User: The target is an SDR family NAD(P)-dependent oxidoreductase from Streptomyces, possibly just one domain of it, and the binder is a nanobody.

Target sequence: MATPSESTVENLQPQIEYNFYGAVTAARAVLPAMREAGAGTLLFTTGGGSINPVPMLGNVNAAAGALRNWVLNLHNELAGSGVYAAHVAISTWIGDDGPEGIPAATPDQIAPLYWDLHERRDQPEAVFTG

Starting nanobody: EVQLVESGGGLVQPGGSLRLSCTTSTSFFRLYLMGWYRQAPGKQRELVASILSDGSTIYADSMKGRFTISRDNARNTVFLEMNNLTTEDTAVYYCNAQLLYLGSPLGEYWGQGTQVTVSS

Predicted complex (target, then binder):
Amino acid sequence: MATPSESTVENLQPQIEYNFYGAVTAARAVLPAMREAGAGTLLFTTGGGSINPVPMLGNVNAAAGALRNWVLNLHNELAGSGVYAAHVAISTWIGDDGPEGIPAATPDQIAPLYWDLHERRDQPEAVFTG
Amino acid sequence: EVQLVESGGGLVQPGGSLRLSCTTSTSFFRLYLMGWYRQAPGKQRELVASILSDGSTIYADSMKGRFTISRDNARNTVFLEMNNLTTEDTAVYYCNAQLLYLGSPLGEYWGQGTQVTVSS
């Protein structure tokens, strides 16, 4: 964890590699086949810090923000191809064991959002807040 | 509901020291970014210092070297050691807790505040 001014290449690198490059690598592995088929769905998940800044998490959320922006551009690039890409921000406690007064949702309560995105194929981004 | 109880404020002479404490009742204390903020009359509330459960800290530039934030995760308590106080440090000091979960800020709680007055 670091603020923006205390971030270094060294403490940013793992976040970029895991959270951003990893997603790009996965997308590159599947996109050729999806484009050839004219069909496919790519849904990329981050926490809410990709959209709503938290000063203490500047380096973690910089990577999430990079992924978000890249996915929004990918969505536009794939328009008309039959392949759908979207970003999903999860801004809730996952599970039923969270603190009182904190928004929460189980995986079964979250999953319908992903299915609806897959079925509708029209929005580049969704936010789940519980 | 997280409740935050501050203590340790009071009247002190310039050059003096105080230690503020803030205790919480939550069993989820380790998930909270804990912080101290202050607000002087007629001024905006400003960050003094913050600390994560792993000991990572952030300080406002004007506080570096004089103030130290620490936490005791076993006792659900965060502390602010204030040294070399000046009249400019006179303010209400607030304890703050922000739940950070998977990169998301999910909840924020404030204490009632404790008055620190630096006067000769």

What does the site look like?

Reply: It is mostly loops. The nanobody's CDR1 and CDR3 meet the target stretch from Ile90 to Ile102, which includes Trp93 and Pro99. CDR3 also reaches target Gly48, Gly49, Val54 and Leu57, while CDR2 lies against target Met56 and the N-terminus. Numbering is sequential along each chain, with no antibody scheme. All structures and effects here come from computation, not experiment.

User: Take the best design so far as the parent, with every edit on the nanobody. Does p.Leu52Phe + p.Tyr101Asp + p.Leu102Phe damage the interface?

Reply: Yes, predicted binding suffers, and the mutant cannot be placed reliably. In the parent, CDR2's Leu52 touches target Met1 and Met56. In CDR3, Tyr101 rests on target Thr92 and Trp93 and hydrogen-bonds to the Ile94 backbone, while Leu102 meets Ile94. Swapping a ring for a short, charged aspartate could be costly, but the edits cannot be judged separately.

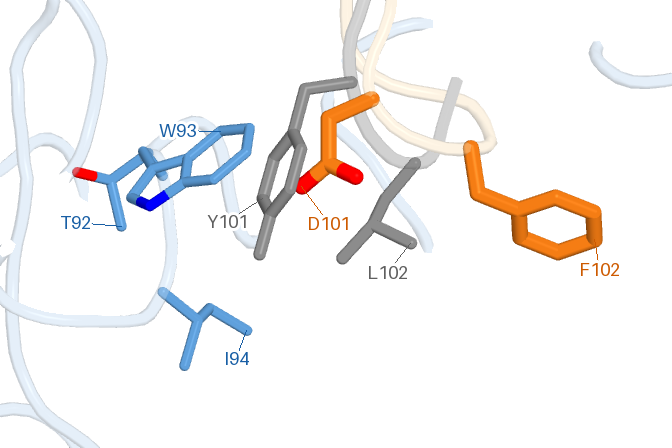
The p.Tyr101Asp and p.Leu102Phe edits near target Thr92, Trp93 and Ile94, with old side chains gray, new ones orange and target residues blue. These views use one predicted model apiece and draw its polar contacts as dashes; a bond that most other predictions lack is treated as absent in the text.

User: Verdict on p.Ile58Leu?

Reply: Neutral in the prediction, so the parent stays. This CDR2 residue gives up target Thr3 but keeps target Met56, which plausibly suits either hydrophobic isomer.

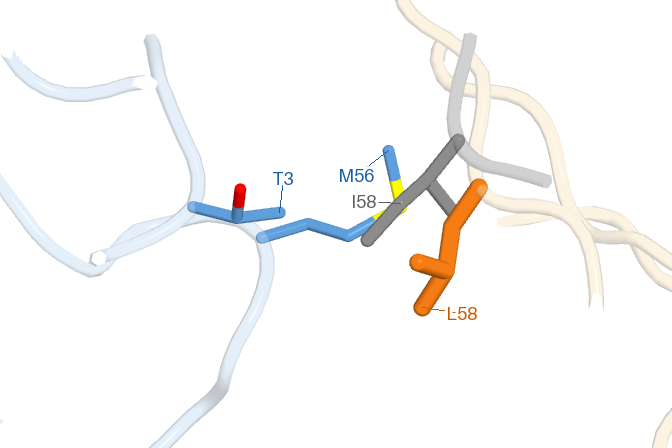
The p.Ile58Leu edit beside target Thr3 and Met56.

User: Would p.Tyr32Trp + p.Ser50Gln + p.Tyr109Phe be considered affinity-maturing?

Reply: Yes, predicted affinity rises, and this mutant becomes the parent. In CDR1, Tyr32 only grazes target Pro99, whereas tryptophan settles against Pro99 and Ile102. CDR2's Gln50 brushes target Met56, where serine has no lasting contact. In CDR3, Tyr109 skims target Glu100 and Ile102, while phenylalanine sits firmly on Ile102. Fuller coverage of this nonpolar patch may explain the gain, though no single edit can claim it.

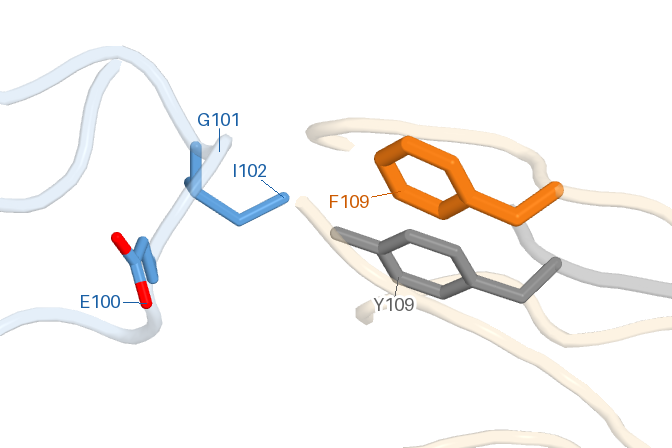
The p.Tyr109Phe edit beside target Glu100, Gly101 and Ile102.

User: True or false: relative to the parent, p.Leu106Tyr would favor binding.

Reply: False; it is predicted to disfavor binding strongly, with no dependable pose. CDR3's Leu106 nestles among target Ser91, Thr92, Trp93 and Ile102. That space probably cannot take a longer, rigid ring with a polar tip.

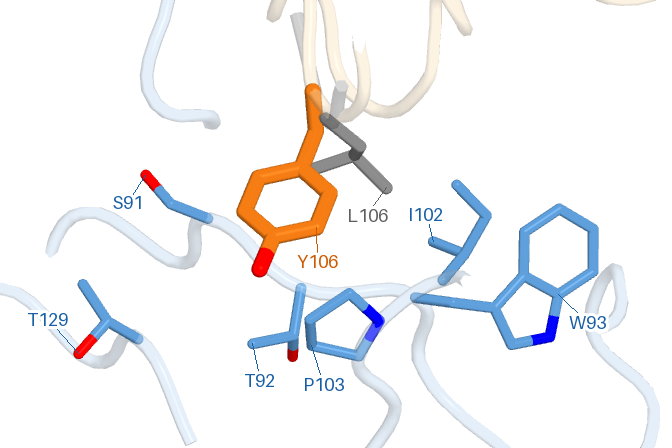
The p.Leu106Tyr edit among target Ser91, Thr92, Trp93 and Ile102.

User: Tag p.Ile58Leu, on the current parent, as better, worse or tie.

Reply: Better, by prediction, and it is carried forward. As before, leucine keeps target Met56 and drops Thr3, so the contacts do not explain the different outcome. The benefit may depend on the edits now around it, such as Gln50.

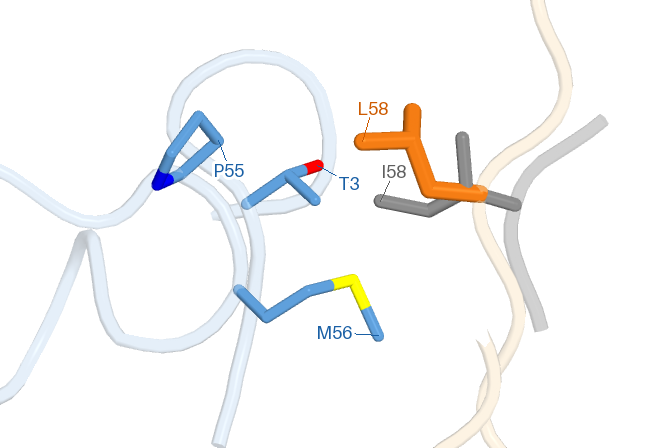
The p.Ile58Leu edit near target Thr3, Pro55 and Met56.

User: Which direction does binding move with p.Leu99Ala?

Reply: Downward, in the model. The nanobody's Leu99, in CDR3, spans target Trp93, Pro99 and Ile102, but alanine reaches only Ile102. Tyr101 picks up target Ile94, which apparently does not make up for the lost hydrophobic bulk.

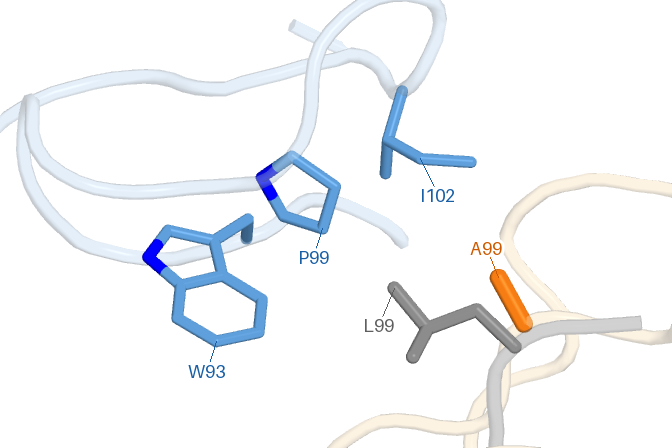
The p.Leu99Ala edit facing target Trp93, Pro99 and Ile102.

User: Would you be able to tell me whether p.Leu31Tyr damages the interface?

Reply: No, binding is predicted to hold, and the parent is kept. Either side chain at this CDR1 position leans on target Trp93. The nanobody's Phe28 gains target Asp97 and its Tyr101 gains Ile94, while its Leu99 loses Trp93, so the shifts may cancel.

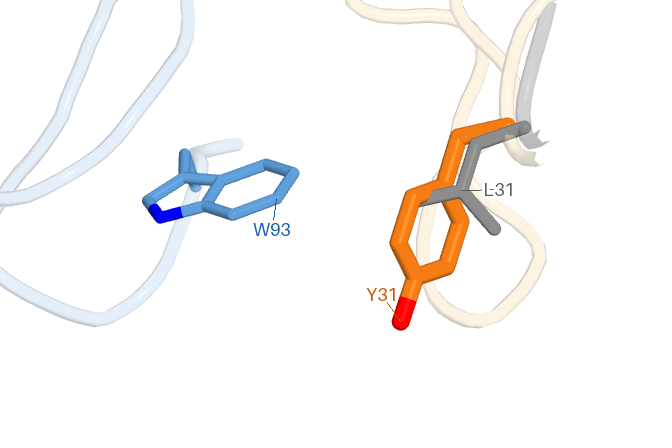
The p.Leu31Tyr edit against target Trp93.

User: Verdict on p.Leu106Tyr in this parent?

Reply: Severely detrimental, the prediction says. Leucine's fit against target Ser91, Thr92, Trp93 and Ile102 again gives way to an uncertain pose. Seeing this in both backgrounds strengthens the inference that tyrosine is too big here.

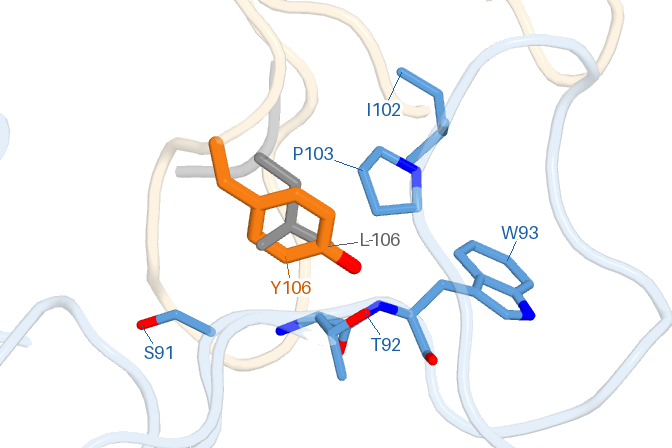
The p.Leu106Tyr edit surrounded by target Ser91, Thr92, Trp93, Ile102 and Pro103.

User: Would p.Ser56Met count as affinity-maturing?

Reply: No, predicted affinity stays flat, and serine remains. The nanobody's Ser56, in CDR2, barely reaches target Met1 and Met56. Methionine lies against both and adds Ala2, but contact with a possibly mobile chain end may be worth little.

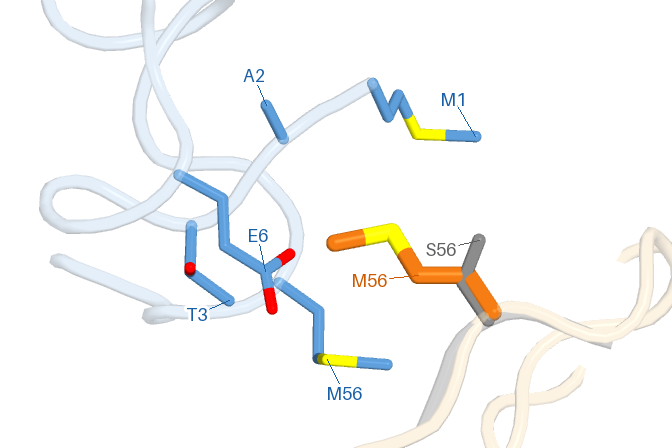
The p.Ser56Met edit near target Met1, Ala2 and Met56.

User: True or false: p.Phe28Val would favor binding over the parent.

Reply: False; modelled binding weakens. CDR1's Phe28 covers target Trp93, Gly98 and Pro99. Valine retains only Pro99, and the nanobody's Trp32 loses its own hold on that proline. The broad ring seems to bridge this loop in a way a short, branched side chain cannot.

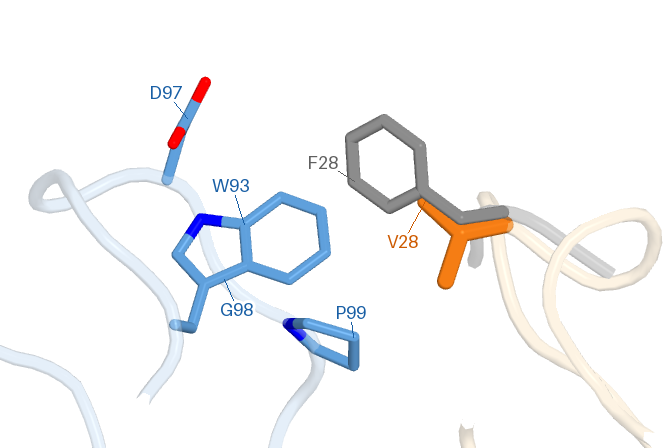
The p.Phe28Val edit beside target Trp93, Gly98 and Pro99.

User: Better, worse or tie for p.Trp32Tyr + p.Tyr101Trp + p.Phe109Leu?

Reply: Worse, by a large predicted margin. Back as tyrosine, position 32 only brushes target Pro99 and Ile102. Trp101 keeps target Trp93 but loses Thr92 and the hydrogen bond to the Ile94 backbone. Leu109 lets go of target Ile102, and the nanobody's Leu99 slips off Trp93. The grip on this stretch appears to loosen throughout, though each edit's share is unknown.

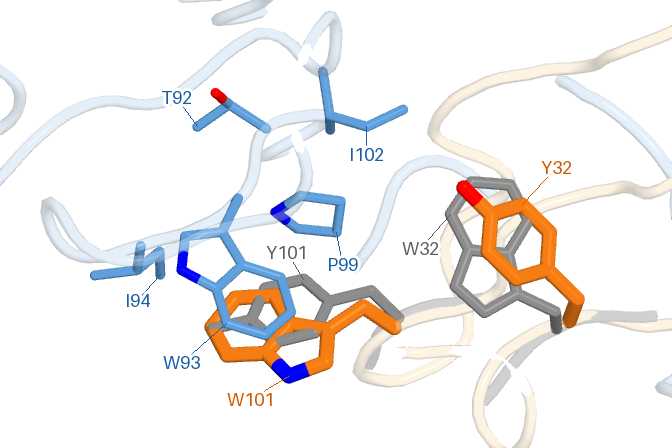
The p.Tyr101Trp and p.Trp32Tyr edits near target Thr92, Trp93, Ile94, Pro99 and Ile102.

User: Which way does binding move with p.Ser56Ala?

Reply: Nowhere; the prediction stays flat, so the parent stands. Serine's light touch on target Met1 and Met56 becomes a light touch on Met56 alone, suggesting that the hydroxyl contributes little.

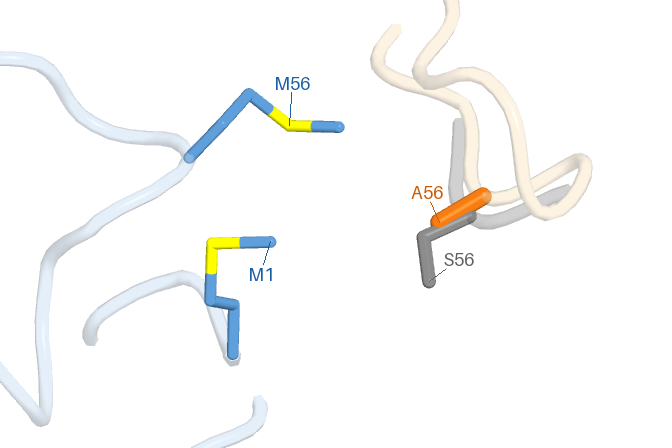
The p.Ser56Ala edit near target Met1 and Met56.

User: Does p.Ser104Gly damage the interface?

Reply: No, it is predicted to benefit binding, and the mutant is the new parent. CDR3's Ser104 hydrogen-bonds to the backbones of target Gly48 and Ile90, while glycine merely skirts Gly48, Gly49 and Leu57. The nanobody's Gly103 also loses its backbone bond to target Gly49. In exchange, its Leu102 gains target Ile90 and its Pro105 gains Asn52. Glycine's small size and flexibility may let the loop seat better, outweighing the lost bonds.

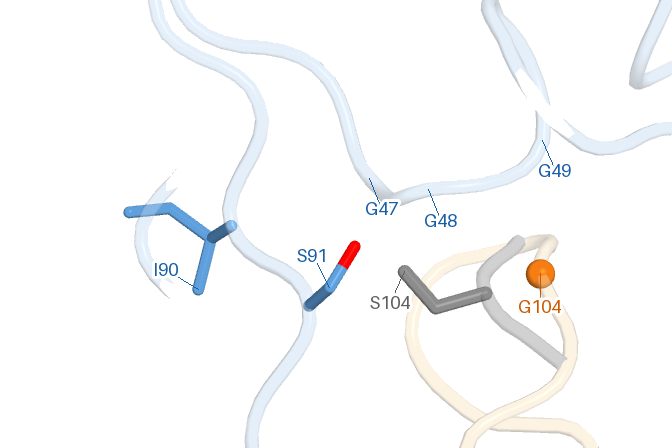
The p.Ser104Gly edit near target Gly48, Gly49 and Ile90.

User: Verdict on p.Gly107Arg?

Reply: Strongly detrimental, as computed. CDR3's Gly107 hardly meets target Ile102, whereas arginine presses on Ile102 and Pro103. Elsewhere, the nanobody's Trp32 loses target Pro99, its Leu33 loses target Met56, and its Glu1 loses a backbone hydrogen bond to Glu100. The long, charged side chain may lever the binder out of position.

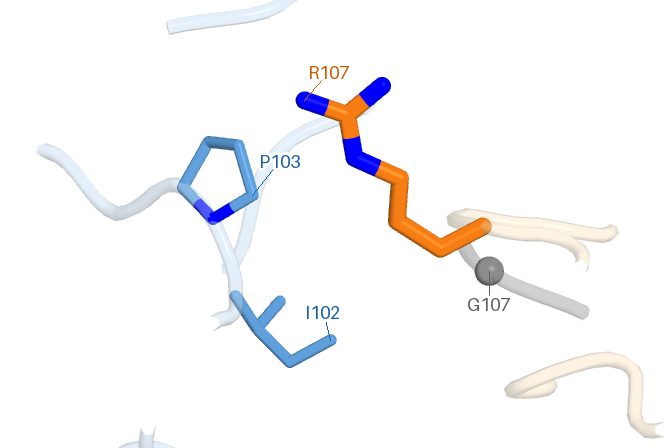
The p.Gly107Arg edit against target Ile102 and Pro103.

User: Would p.Ser56Thr + p.Gly103Glu + p.Leu106Gly mature affinity?

Reply: No, predicted affinity erodes sharply, and no trustworthy pose emerges. In the parent, Ser56 grazes target Met56, the Gly103 backbone hydrogen-bonds to target Asn61, and Leu106 fills the space by target Trp93 and Ile102. Emptying that space or adding a charge at the loop tip could each hurt, but this mutant cannot separate the causes.

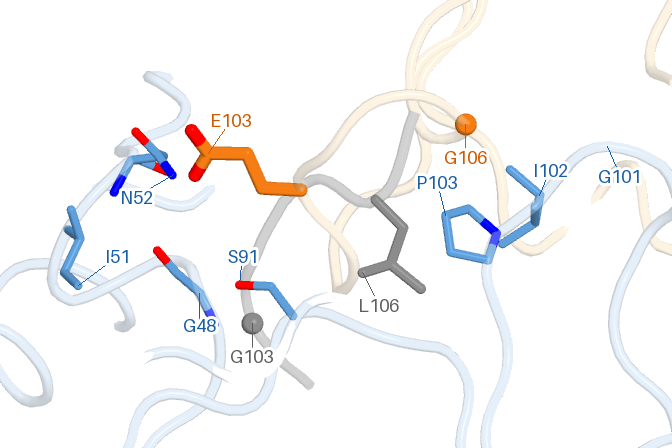
The p.Gly103Glu and p.Leu106Gly edits, laid onto the parent's pose, near target Gly48, Asn52, Ser91 and Ile102.

User: True or false: p.Ser56Tyr would favor binding relative to the parent.

Reply: False; predicted binding is essentially unaffected, and the edit is not kept. Where serine only skims target Met56, tyrosine lies against Ala2, Thr3, Glu6 and Met56, hydrogen-bonding to Glu6 and the Thr3 backbone. The nanobody's Glu1 loses its bond to target Glu100. As with methionine, extra contact with the target's N-terminus seems to buy little.

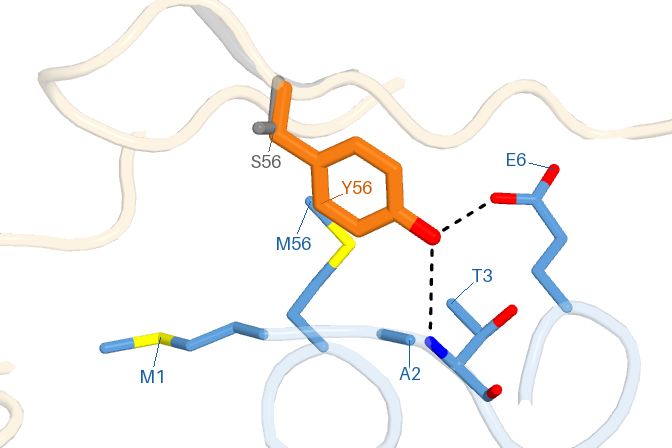
The p.Ser56Tyr edit near target Ala2, Thr3, Glu6 and Met56.

User: Which design is best overall?

Reply: The one carrying p.Tyr32Trp + p.Ser50Gln + p.Ile58Leu + p.Ser104Gly + p.Tyr109Phe. It is predicted to bind far better than the starting nanobody, with a confidently modelled interface.

Final nanobody: EVQLVESGGGLVQPGGSLRLSCTTSTSFFRLWLMGWYRQAPGKQRELVAQILSDGSTLYADSMKGRFTISRDNARNTVFLEMNNLTTEDTAVYYCNAQLLYLGGPLGEFWGQGTQVTVSS

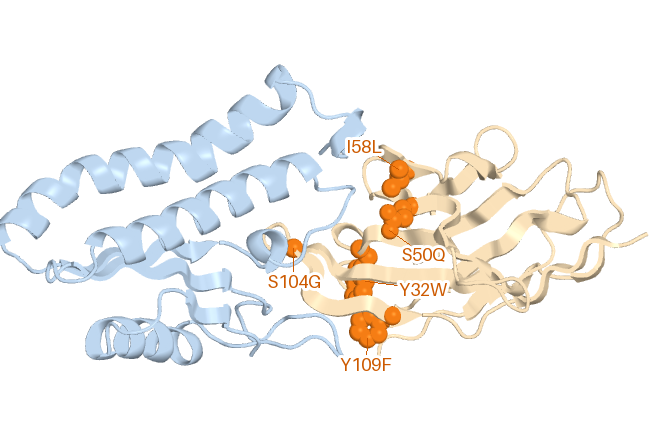
The whole final complex, with the target pale blue, the binder pale orange and side chains that differ from the start as orange spheres.

User: What does this target want from a binder?

Reply: The predictions favor close hydrophobic coverage of target Trp93, Pro99 and Ile102. On the nanobody, that means an aromatic ring at 28 and leucines at 99 and 106. Trp32, Phe109 and the hydrogen-bonding Tyr101 also belong to the favored set, though they are only tested alongside other edits. In CDR3, glycine is preferred to serine at 104 and to arginine at 107.

Around target Met56, the model retains nanobody Leu33 and Leu52 and favors Leu58, at least in the later background. Position 31 accepts leucine or tyrosine, and position 56 takes small or large side chains without predicted gain.

The predictions argue against shrinking nanobody positions 28 or 99, putting tyrosine at 106, or adding a long, charged side chain at 107. They also warn against valuing contacts for their own sake, since a mutant can lose hydrogen bonds and improve, or gain them and stay level.